# A nanobody against an IrrE N-terminal-like domain

The starting design is a 117-residue nanobody directed at an IrrE N-terminal-like domain-containing protein, of which the sequence here may be one domain.

Target: MNEYLKAVLNWGFEQGVGYQLCYRLSPVTPSGSNPKSKTVVINMNWHDPAQLPYQAAHEIGHVLNQDSGSLYMFTPSKVRYEGEANKRAIDILVPIYFEDVYPEDANIQEFLDSFHIPEKMRDWATDSIRKYYA

Starting binder: DVQLVESGGGVVQPGGSLRLSCVASGYTVSERVTGWYRQAPGKEREKVAHILKYGGTSYADSAKGRFTISRDESKNTVYLQMNSLRPEDTAAYYCRANDRKRDIPYWGQGTLVTVSS

Structure prediction before any mutation:
Amino acid sequence: MNEYLKAVLNWGFEQGVGYQLCYRLSPVTPSGSNPKSKTVVINMNWHDPAQLPYQAAHEIGHVLNQDSGSLYMFTPSKVRYEGEANKRAIDILVPIYFEDVYPEDANIQEFLDSFHIPEKMRDWATDSIRKYYA
Amino acid sequence: DVQLVESGGGVVQPGGSLRLSCVASGYTVSERVTGWYRQAPGKEREKVAHILKYGGTSYADSAKGRFTISRDESKNTVYLQMNSLRPEDTAAYYCRANDRKRDIPYWGQGTLVTVSS
Repeated sequence: MNEYLKAVLNWGFEQGVGYQLCYRLSPVTPSGSNPKSKTVVINMNWHDPAQLPYQAAHEIGHVLNQDSGSLYMFTPSKVRYEGEANKRAIDILVPIYFEDVYPEDANIQEFLDSFHIPEKMRDWATDSIRKYYA
Repeated sequence: DVQLVESGGGVVQPGGSLRLSCVASGYTVSERVTGWYRQAPGKEREKVAHILKYGGTSYADSAKGRFTISRDESKNTVYLQMNSLRPEDTAAYYCRANDRKRDIPYWGQGTLVTVSS
């Protein structure tokens, strides 16, 4: 198992978020979450294994964000909830990735490339990294 | 206790190749960021390359296209393959392992590379 995926799942467990590793899903089925059971399901057969830590952090983000309300009981916007989960995923990954990276070695492109994080998240990631080292 | 032992340095002609090895103990090479640094006489120590916990690599501009960092988890060793060597690559080469809490990093003793006609 990817060391970062393991660290993300352990972090989520410490927050009360359980996980299941699924090996039977298609390679194109994204990982998911169940807010009622506070559980994430990680598709271990995902076609881009480097992305799994980001997927796991994203799904943990859905569970944690929904402690303020049920995602499926509200319809403000699925886009907004996905955006907030993406932001939470970055905030979870940054301490895990950078704990042993000295500030002078921190590299935003390297971080994004490590997990295949979309470029649209660059500004949020930059802010999160800056706050982590402050 | 983290220890790093470099080997593979020597004297080579311009255009030649060397492979440096860094044998690690006290940690598994997949658990820490490990890299190669060098210091030429009269110059500051500079990063050459590093390899991340998941295996991603990063290179200084001076090394791109000529040097390759890699690791072998079964031997707990990090390598620097240096090709197309130039006289300006002459330096002491050091292996570095990052500290988990970003305290003082761990350094090897160094291995000397001399590139001359």

Residues are numbered sequentially along each chain, without an antibody numbering scheme. Every structure and outcome below is a computed prediction, and none has experimental confirmation.

The binder's CDR3 lies along a target loop running from Glu99 to Tyr102. Its CDR2 meets the target's Tyr4, Tyr97, Asp100, Glu110 and Ser114, while binder Lys47 and Arg96 form salt bridges with target Asp105. Each trial makes one change to the template, the best design so far, and only an improvement is carried forward.

## CDR3 and the target loop

Trial 1. Binder Lys101 only grazes target Glu99. Is there any binding penalty from K101H?

Result: None is predicted, and no bonus either. The histidine makes no lasting contact with the target. The lysine probably contributes little, even with an acidic residue nearby.

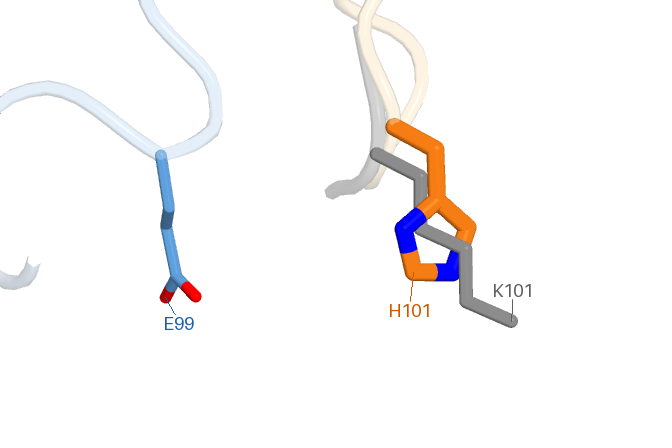
K101H near target Glu99, with the old side chain gray, the new one orange and target residues blue, as in all the close-ups. The close-ups each come from a single predicted structure, whose polar contacts are dashed; only those that persist from model to model count as bonds in the text.

Trial 2. Binder Arg102 hydrogen-bonds to the backbone of target Phe98 and Glu99 and to Tyr132. It also rests against the target loop, Tyr132 and Tyr133. Does R102G make a better or a worse binder?

Result: A worse one, by prediction, with no reliable placement on the target. Arginine combines a long packing surface with a tip rich in hydrogen-bond donors, and glycine's lack of both is the likely cost.

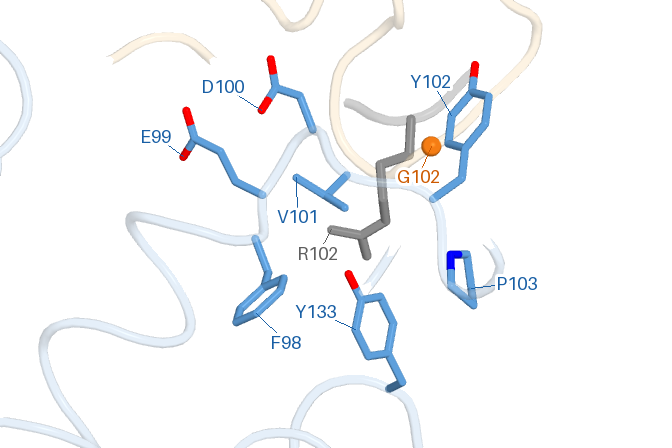
R102G with target Phe98 through Pro103 and Tyr133.

Trial 3. Binder Asp103 hydrogen-bonds through its backbone to target Tyr102. Would you expect D103F to help the binder engage?

Result: No, it is expected to hinder engagement, and the pose becomes uncertain. The contacts do not explain this, since phenylalanine has the same backbone. The aspartate may help to shape CDR3.

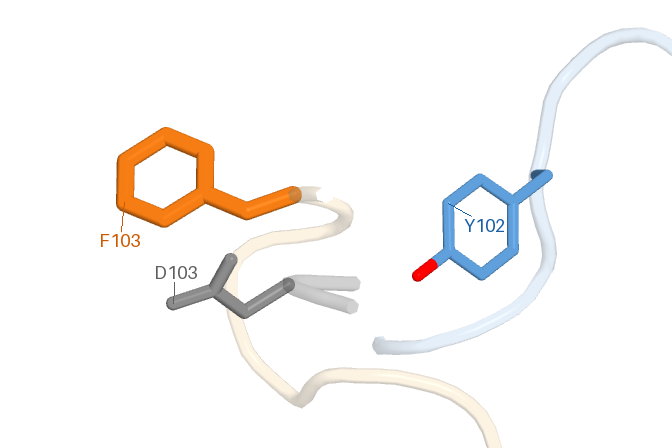
D103F beside target Tyr102.

## CDR2 and neighbouring CDR1

Trial 4. Binder Leu52 sits against target Tyr97 and Glu110. Does L52W carry a binding penalty?

Result: Yes, a large predicted penalty, and no convincing pose emerges. Tryptophan's rigid double ring is probably too bulky for the space that leucine occupies.

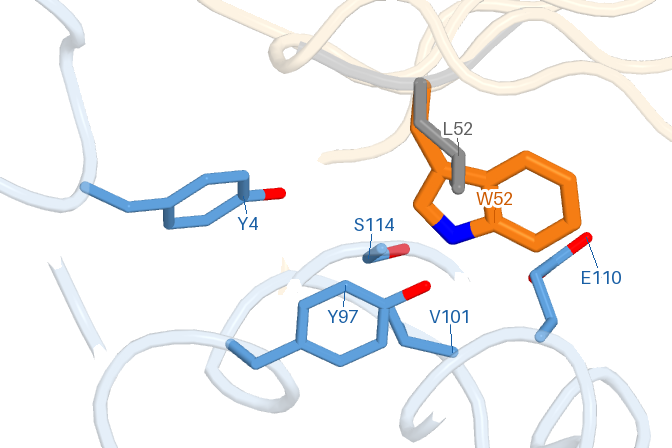
L52W laid onto the earlier design's pose, with target Tyr4, Tyr97, Val101, Glu110 and Ser114.

Trial 5. Binder Lys53 leans on target Tyr4 and forms a salt bridge with Asp100. Is the binder better or worse with K53Y?

Result: It is predicted to be worse, and its placement is uncertain. Tyrosine removes the charge and puts a stiff ring where a flexible chain was. Either could matter, and this trial cannot separate them.

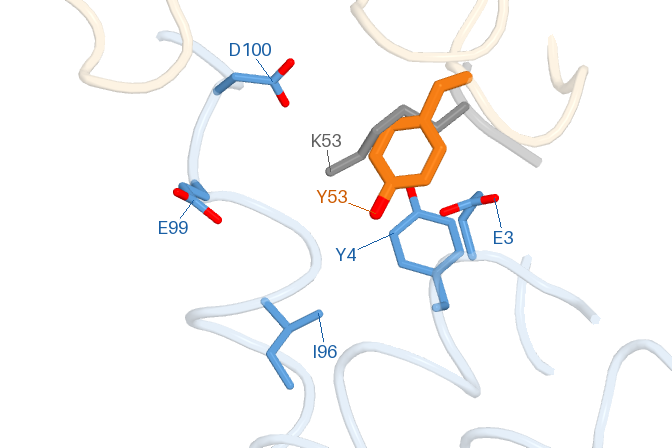
K53Y among target Glu3, Tyr4, Ile96, Glu99 and Asp100.

Trial 6. Binder Ser30, in CDR1, just brushes target Glu3. Should S30Y help engagement?

Result: No, predicted engagement seems unaffected. The tyrosine also only brushes Glu3, and binder Leu52 loses touch with target Glu110. Position 30 seems to lie at the rim, where a larger side chain finds little to hold.

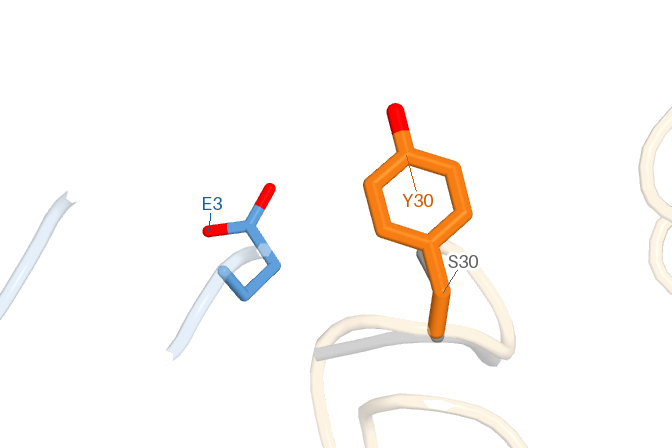
S30Y near target Glu3.

## Around target Asp100 and Tyr97

Trial 7. Binder Asn98, in CDR3, hydrogen-bonds to the backbone of target Asp100 and nestles against Asp100 and Tyr102. Is there any penalty from N98Q?

Result: Yes, a heavy one is predicted, with no dependable pose. Glutamine keeps the amide but adds a methylene. Hydrogen bonds are sensitive to distance and angle, so the longer chain may overshoot its partner.

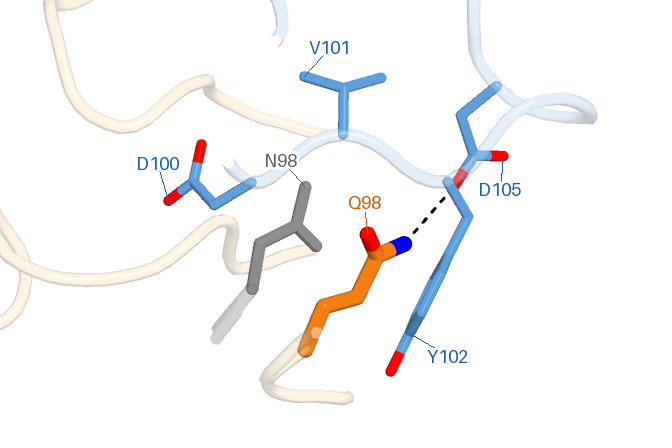
N98Q with target Asp100, Val101, Tyr102 and Asp105.

Trial 8. Binder Asn98 lies against the aromatic target residue Tyr102. Does N98F give a better or a worse binder?

Result: A much worse one, as modelled, with no clear position on the target. A ring could in principle stack on tyrosine, but this one probably lacks room, and it cannot replace the amide's hydrogen bond.

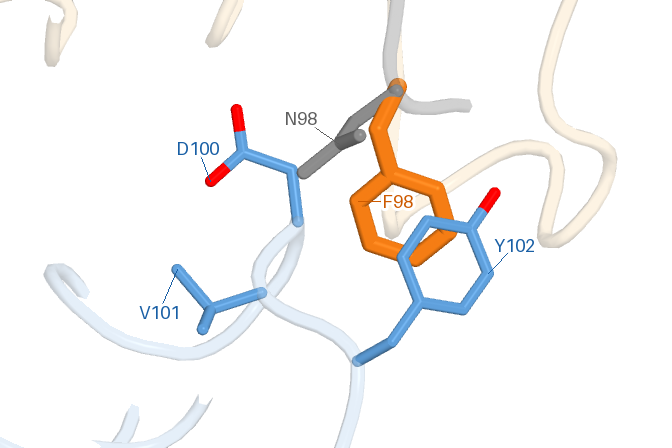
N98F laid onto the earlier design's pose, with target Asp100, Val101 and Tyr102.

Trial 9. Binder Asn98 also touches the acidic target residue Asp100. Would you expect N98R to help engagement?

Result: No, it should hinder engagement severely, and the predicted pose is unreliable. Arginine offers donors and a complementary charge, but it is far longer than asparagine. Fit appears to outweigh charge here.

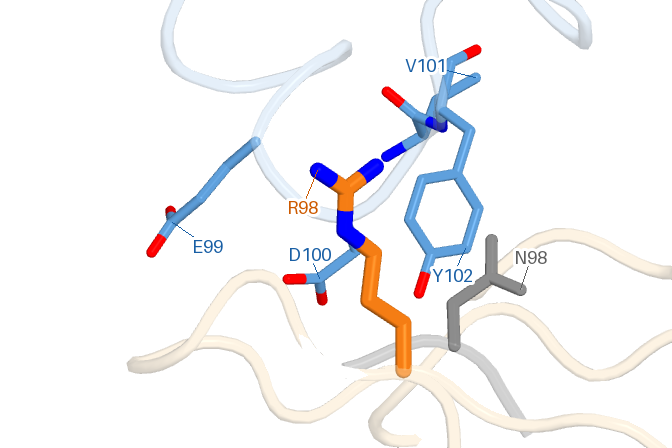
N98R beside target Glu99 through Tyr102.

Trial 10. Binder Leu52, in CDR2, contacts target Tyr97 and Glu110. Does L52Y bring a binding penalty?

Result: Yes, a penalty is predicted, though a smaller one than for tryptophan. The pose is again in doubt. Both results suggest that this site has little room for an aromatic ring.

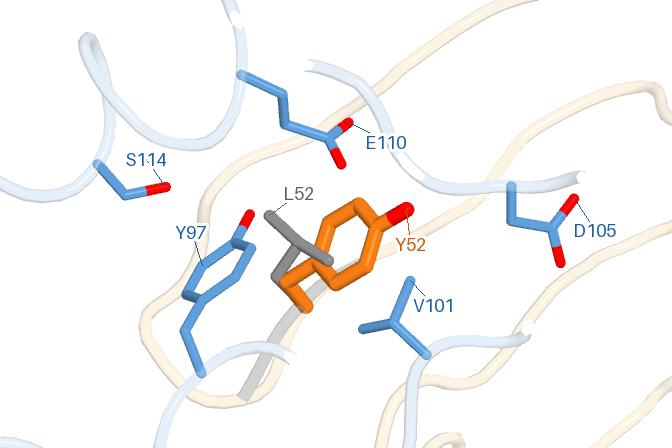
L52Y laid onto the earlier design's pose, with target Tyr97, Val101, Asp105, Glu110 and Ser114.

Trial 11. Binder Val33, in CDR1, makes only glancing contact with target Asp100. Does V33K leave the binder better or worse?

Result: Far worse, by prediction, and without a trustworthy pose. Lysine could pair with aspartate, but its long chain probably cannot fit where the compact valine sits.

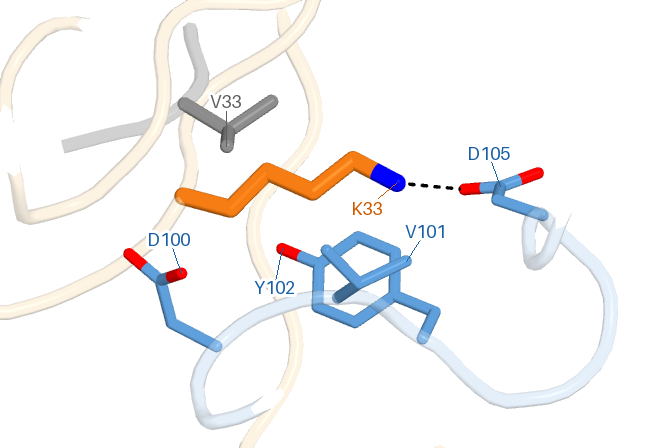
V33K with target Asp100, Val101, Tyr102 and Asp105.

Trial 12. Binder Val33 lies at the edge of target Asp100. Would you expect V33T to help the binder engage?

Result: Yes, it is predicted to help, and this design becomes the template. Thr33 hydrogen-bonds to target Asp100 through both side chain and backbone. Threonine keeps valine's shape while swapping a methyl for a hydroxyl, so it likely adds a polar partner without crowding. The gain comes even though binder His50 and Leu52 lose their contacts with target Glu110, and binder Lys53 loses its salt bridge to Asp100.

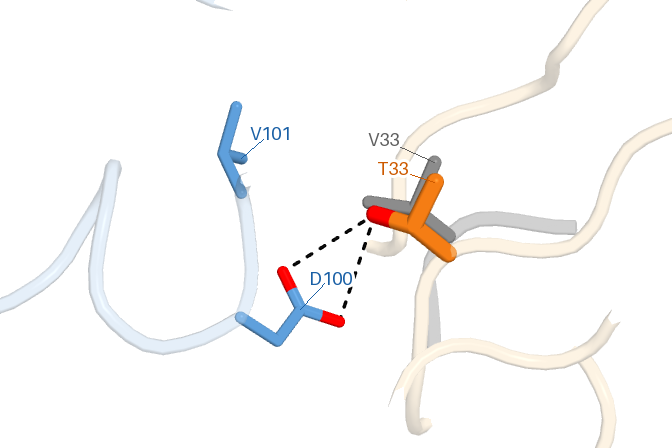
V33T beside target Asp100 and Val101.

Trial 13. In the new template, binder Asn98 still bonds to the backbone of target Asp100 and rests on Tyr102. Is there any penalty from N98I?

Result: Yes, a large one is computed, and no firm pose is found. Isoleucine is close to asparagine in length but is branched near the backbone and nonpolar. Together, the substitutions suggest that this site needs both a short reach and a hydrogen-bonding group.

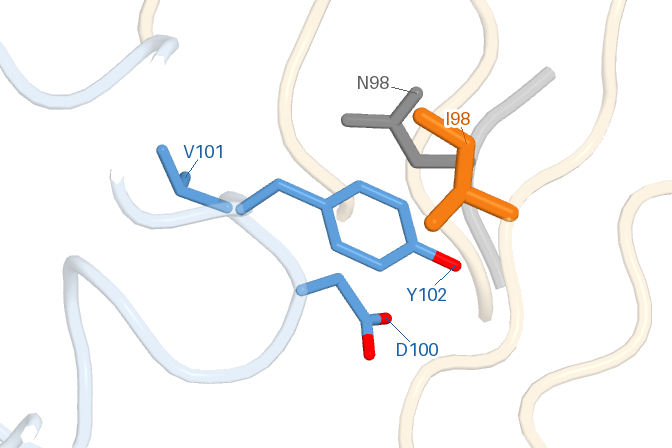
N98I with target Asp100, Val101 and Tyr102.

## CDR2 and the target's N-terminal helix

Trial 14. Binder Tyr54 rests against target Tyr4. Does Y54K make a better or a worse binder?

Result: A better one, as predicted, and it takes over as the template. Lys54 lies along target Glu3, Tyr4, Ala7 and Ile96 and forms a salt bridge with Glu99. Lysine probably suits this spot because its hydrocarbon stem can pack while its charged tip reaches the acid.

Nearby, the backbone of binder Gly56 now hydrogen-bonds to target Tyr4, and binder Lys53 touches Asp100. Binder Arg102 trades its packing on target Asp100 and Val101 for a hydrogen bond to the Val101 backbone.

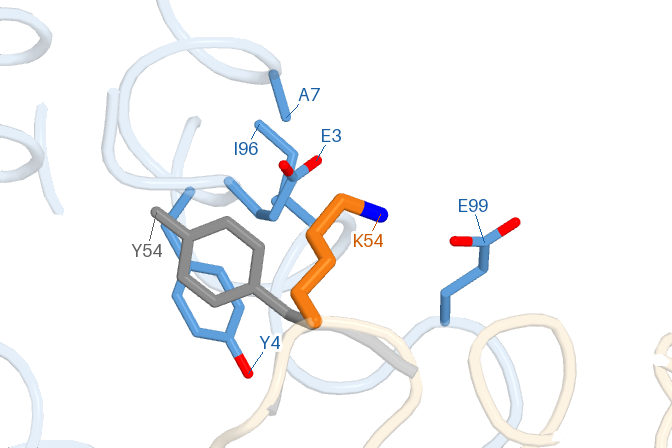
Y54K with the old binder laid onto the new pose, among target Glu3, Tyr4, Ala7, Ile96 and Glu99.

Trial 15. Binder Leu52 now sits against target Tyr97 alone. Should L52Q help engagement?

Result: Yes, it is expected to help greatly, and the change joins the template. Gln52 hydrogen-bonds to target Tyr4 and the Tyr97 backbone while packing against Tyr97 and Val101. Binder Lys47 also gains a hydrogen bond to the backbone of target Asp105. A slim, flexible amide seems to reach polar groups that leucine cannot satisfy, without the bulk of the rings tried on the starting design.

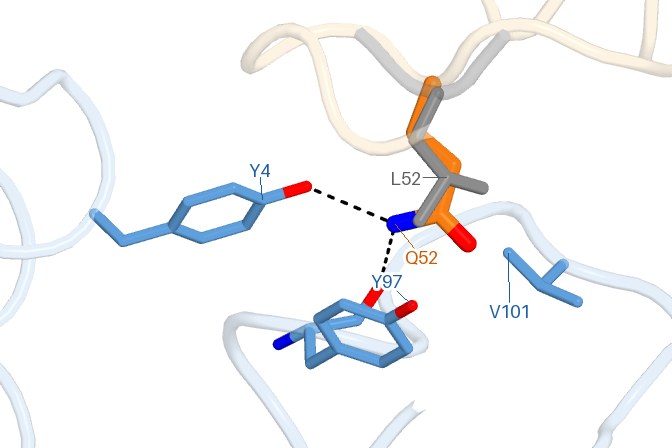
L52Q with target Tyr4, Tyr97 and Val101.

## Along target Glu99 to Tyr102

Trial 16. Binder Asp99, in CDR3, hydrogen-bonds through its backbone to target Tyr102. Is there a binding penalty from D99F?

Result: Yes, a large predicted penalty, although Phe99 keeps that bond. Binder Arg102 loses its hydrogen bonds to the backbone of target Phe98 and Glu99, and binder Lys47 loses its bond to the Asp105 backbone. New contacts from binder Thr33 to target Asp100, and from binder Arg100 to the target's Glu99 backbone, do not compensate. The aspartate may hold CDR3 in a shape that positions Arg102.

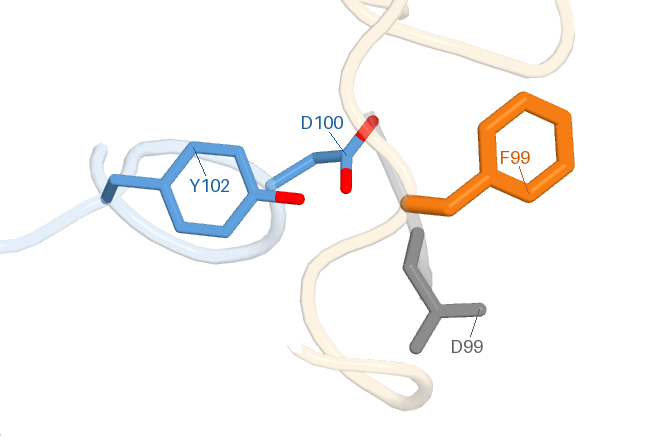
D99F near target Asp100 and Tyr102.

Trial 17. Binder Lys53 now lies against target Glu99 and Asp100 and forms a salt bridge with Glu99. Is the binder better or worse with K53L?

Result: Neither; its predicted binding stays comparable, so the template keeps lysine. Leu53 retains only the packing on Glu99. The charge appears dispensable here, perhaps because binder Lys54 already pairs with that acid. The earlier tyrosine may have suffered from its bulk, though it was tried on a different template.

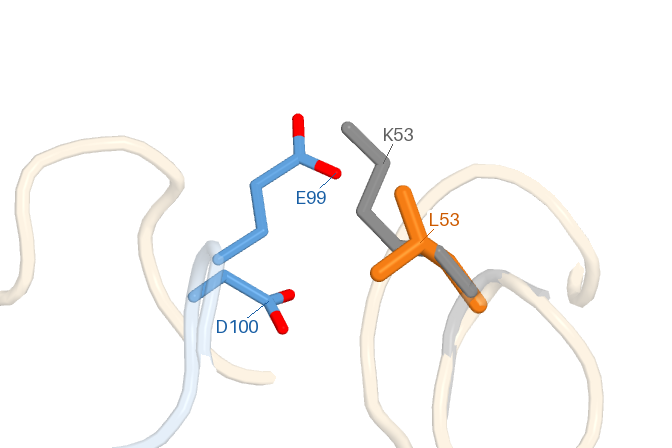
K53L beside target Glu99 and Asp100.

## What the target wants

The best design carries V33T, L52Q and Y54K. Its predicted binding is far better than that of the start, and its interface is modelled with confidence.

Final binder: DVQLVESGGGVVQPGGSLRLSCVASGYTVSERTTGWYRQAPGKEREKVAHIQKKGGTSYADSAKGRFTISRDESKNTVYLQMNSLRPEDTAAYYCRANDRKRDIPYWGQGTLVTVSS

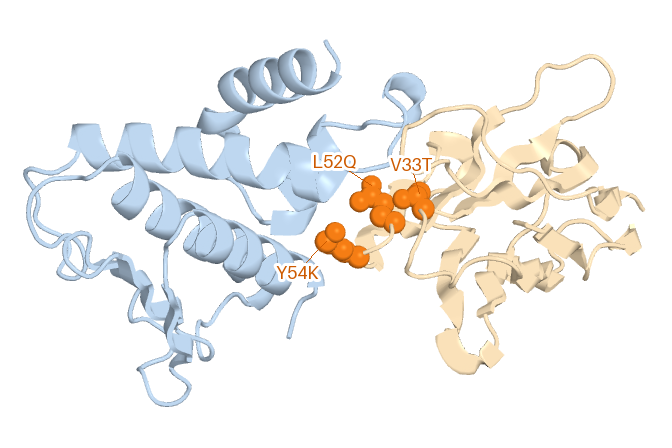
The whole final complex, with the target pale blue, the binder pale orange and side chains that differ from the start as orange spheres.

The predictions favor polar side chains of the right length around the target's Glu99 to Tyr102 loop. On the binder, that means a compact hydroxyl at 33 facing target Asp100, a short amide at 98 bonding to the loop's backbone, and arginine at 102 spanning the loop and target Tyr132 and Tyr133. In CDR2, they favor glutamine at 52, linking target Tyr4 and Tyr97, and lysine at 54, lying along the N-terminal helix and reaching target Glu99.

Binder Tyr37, Lys47 and Arg96 meet target Asp105, and binder Ser58 and Tyr59 meet target Glu110, though no trial tests these positions. Binder positions 30 and 101 tolerate the changes tried, and 53 accepts leucine in the final template.

The predictions argue against aromatic rings at binder positions 52, 53, 98, 99 and 103, against lysine at 33 or arginine at 98 despite the nearby acid, and against stripping the side chain from 102. They also favor keeping binder Asp99 and Asp103, whose side chains appear to matter even though their bonds to the target come from the backbone.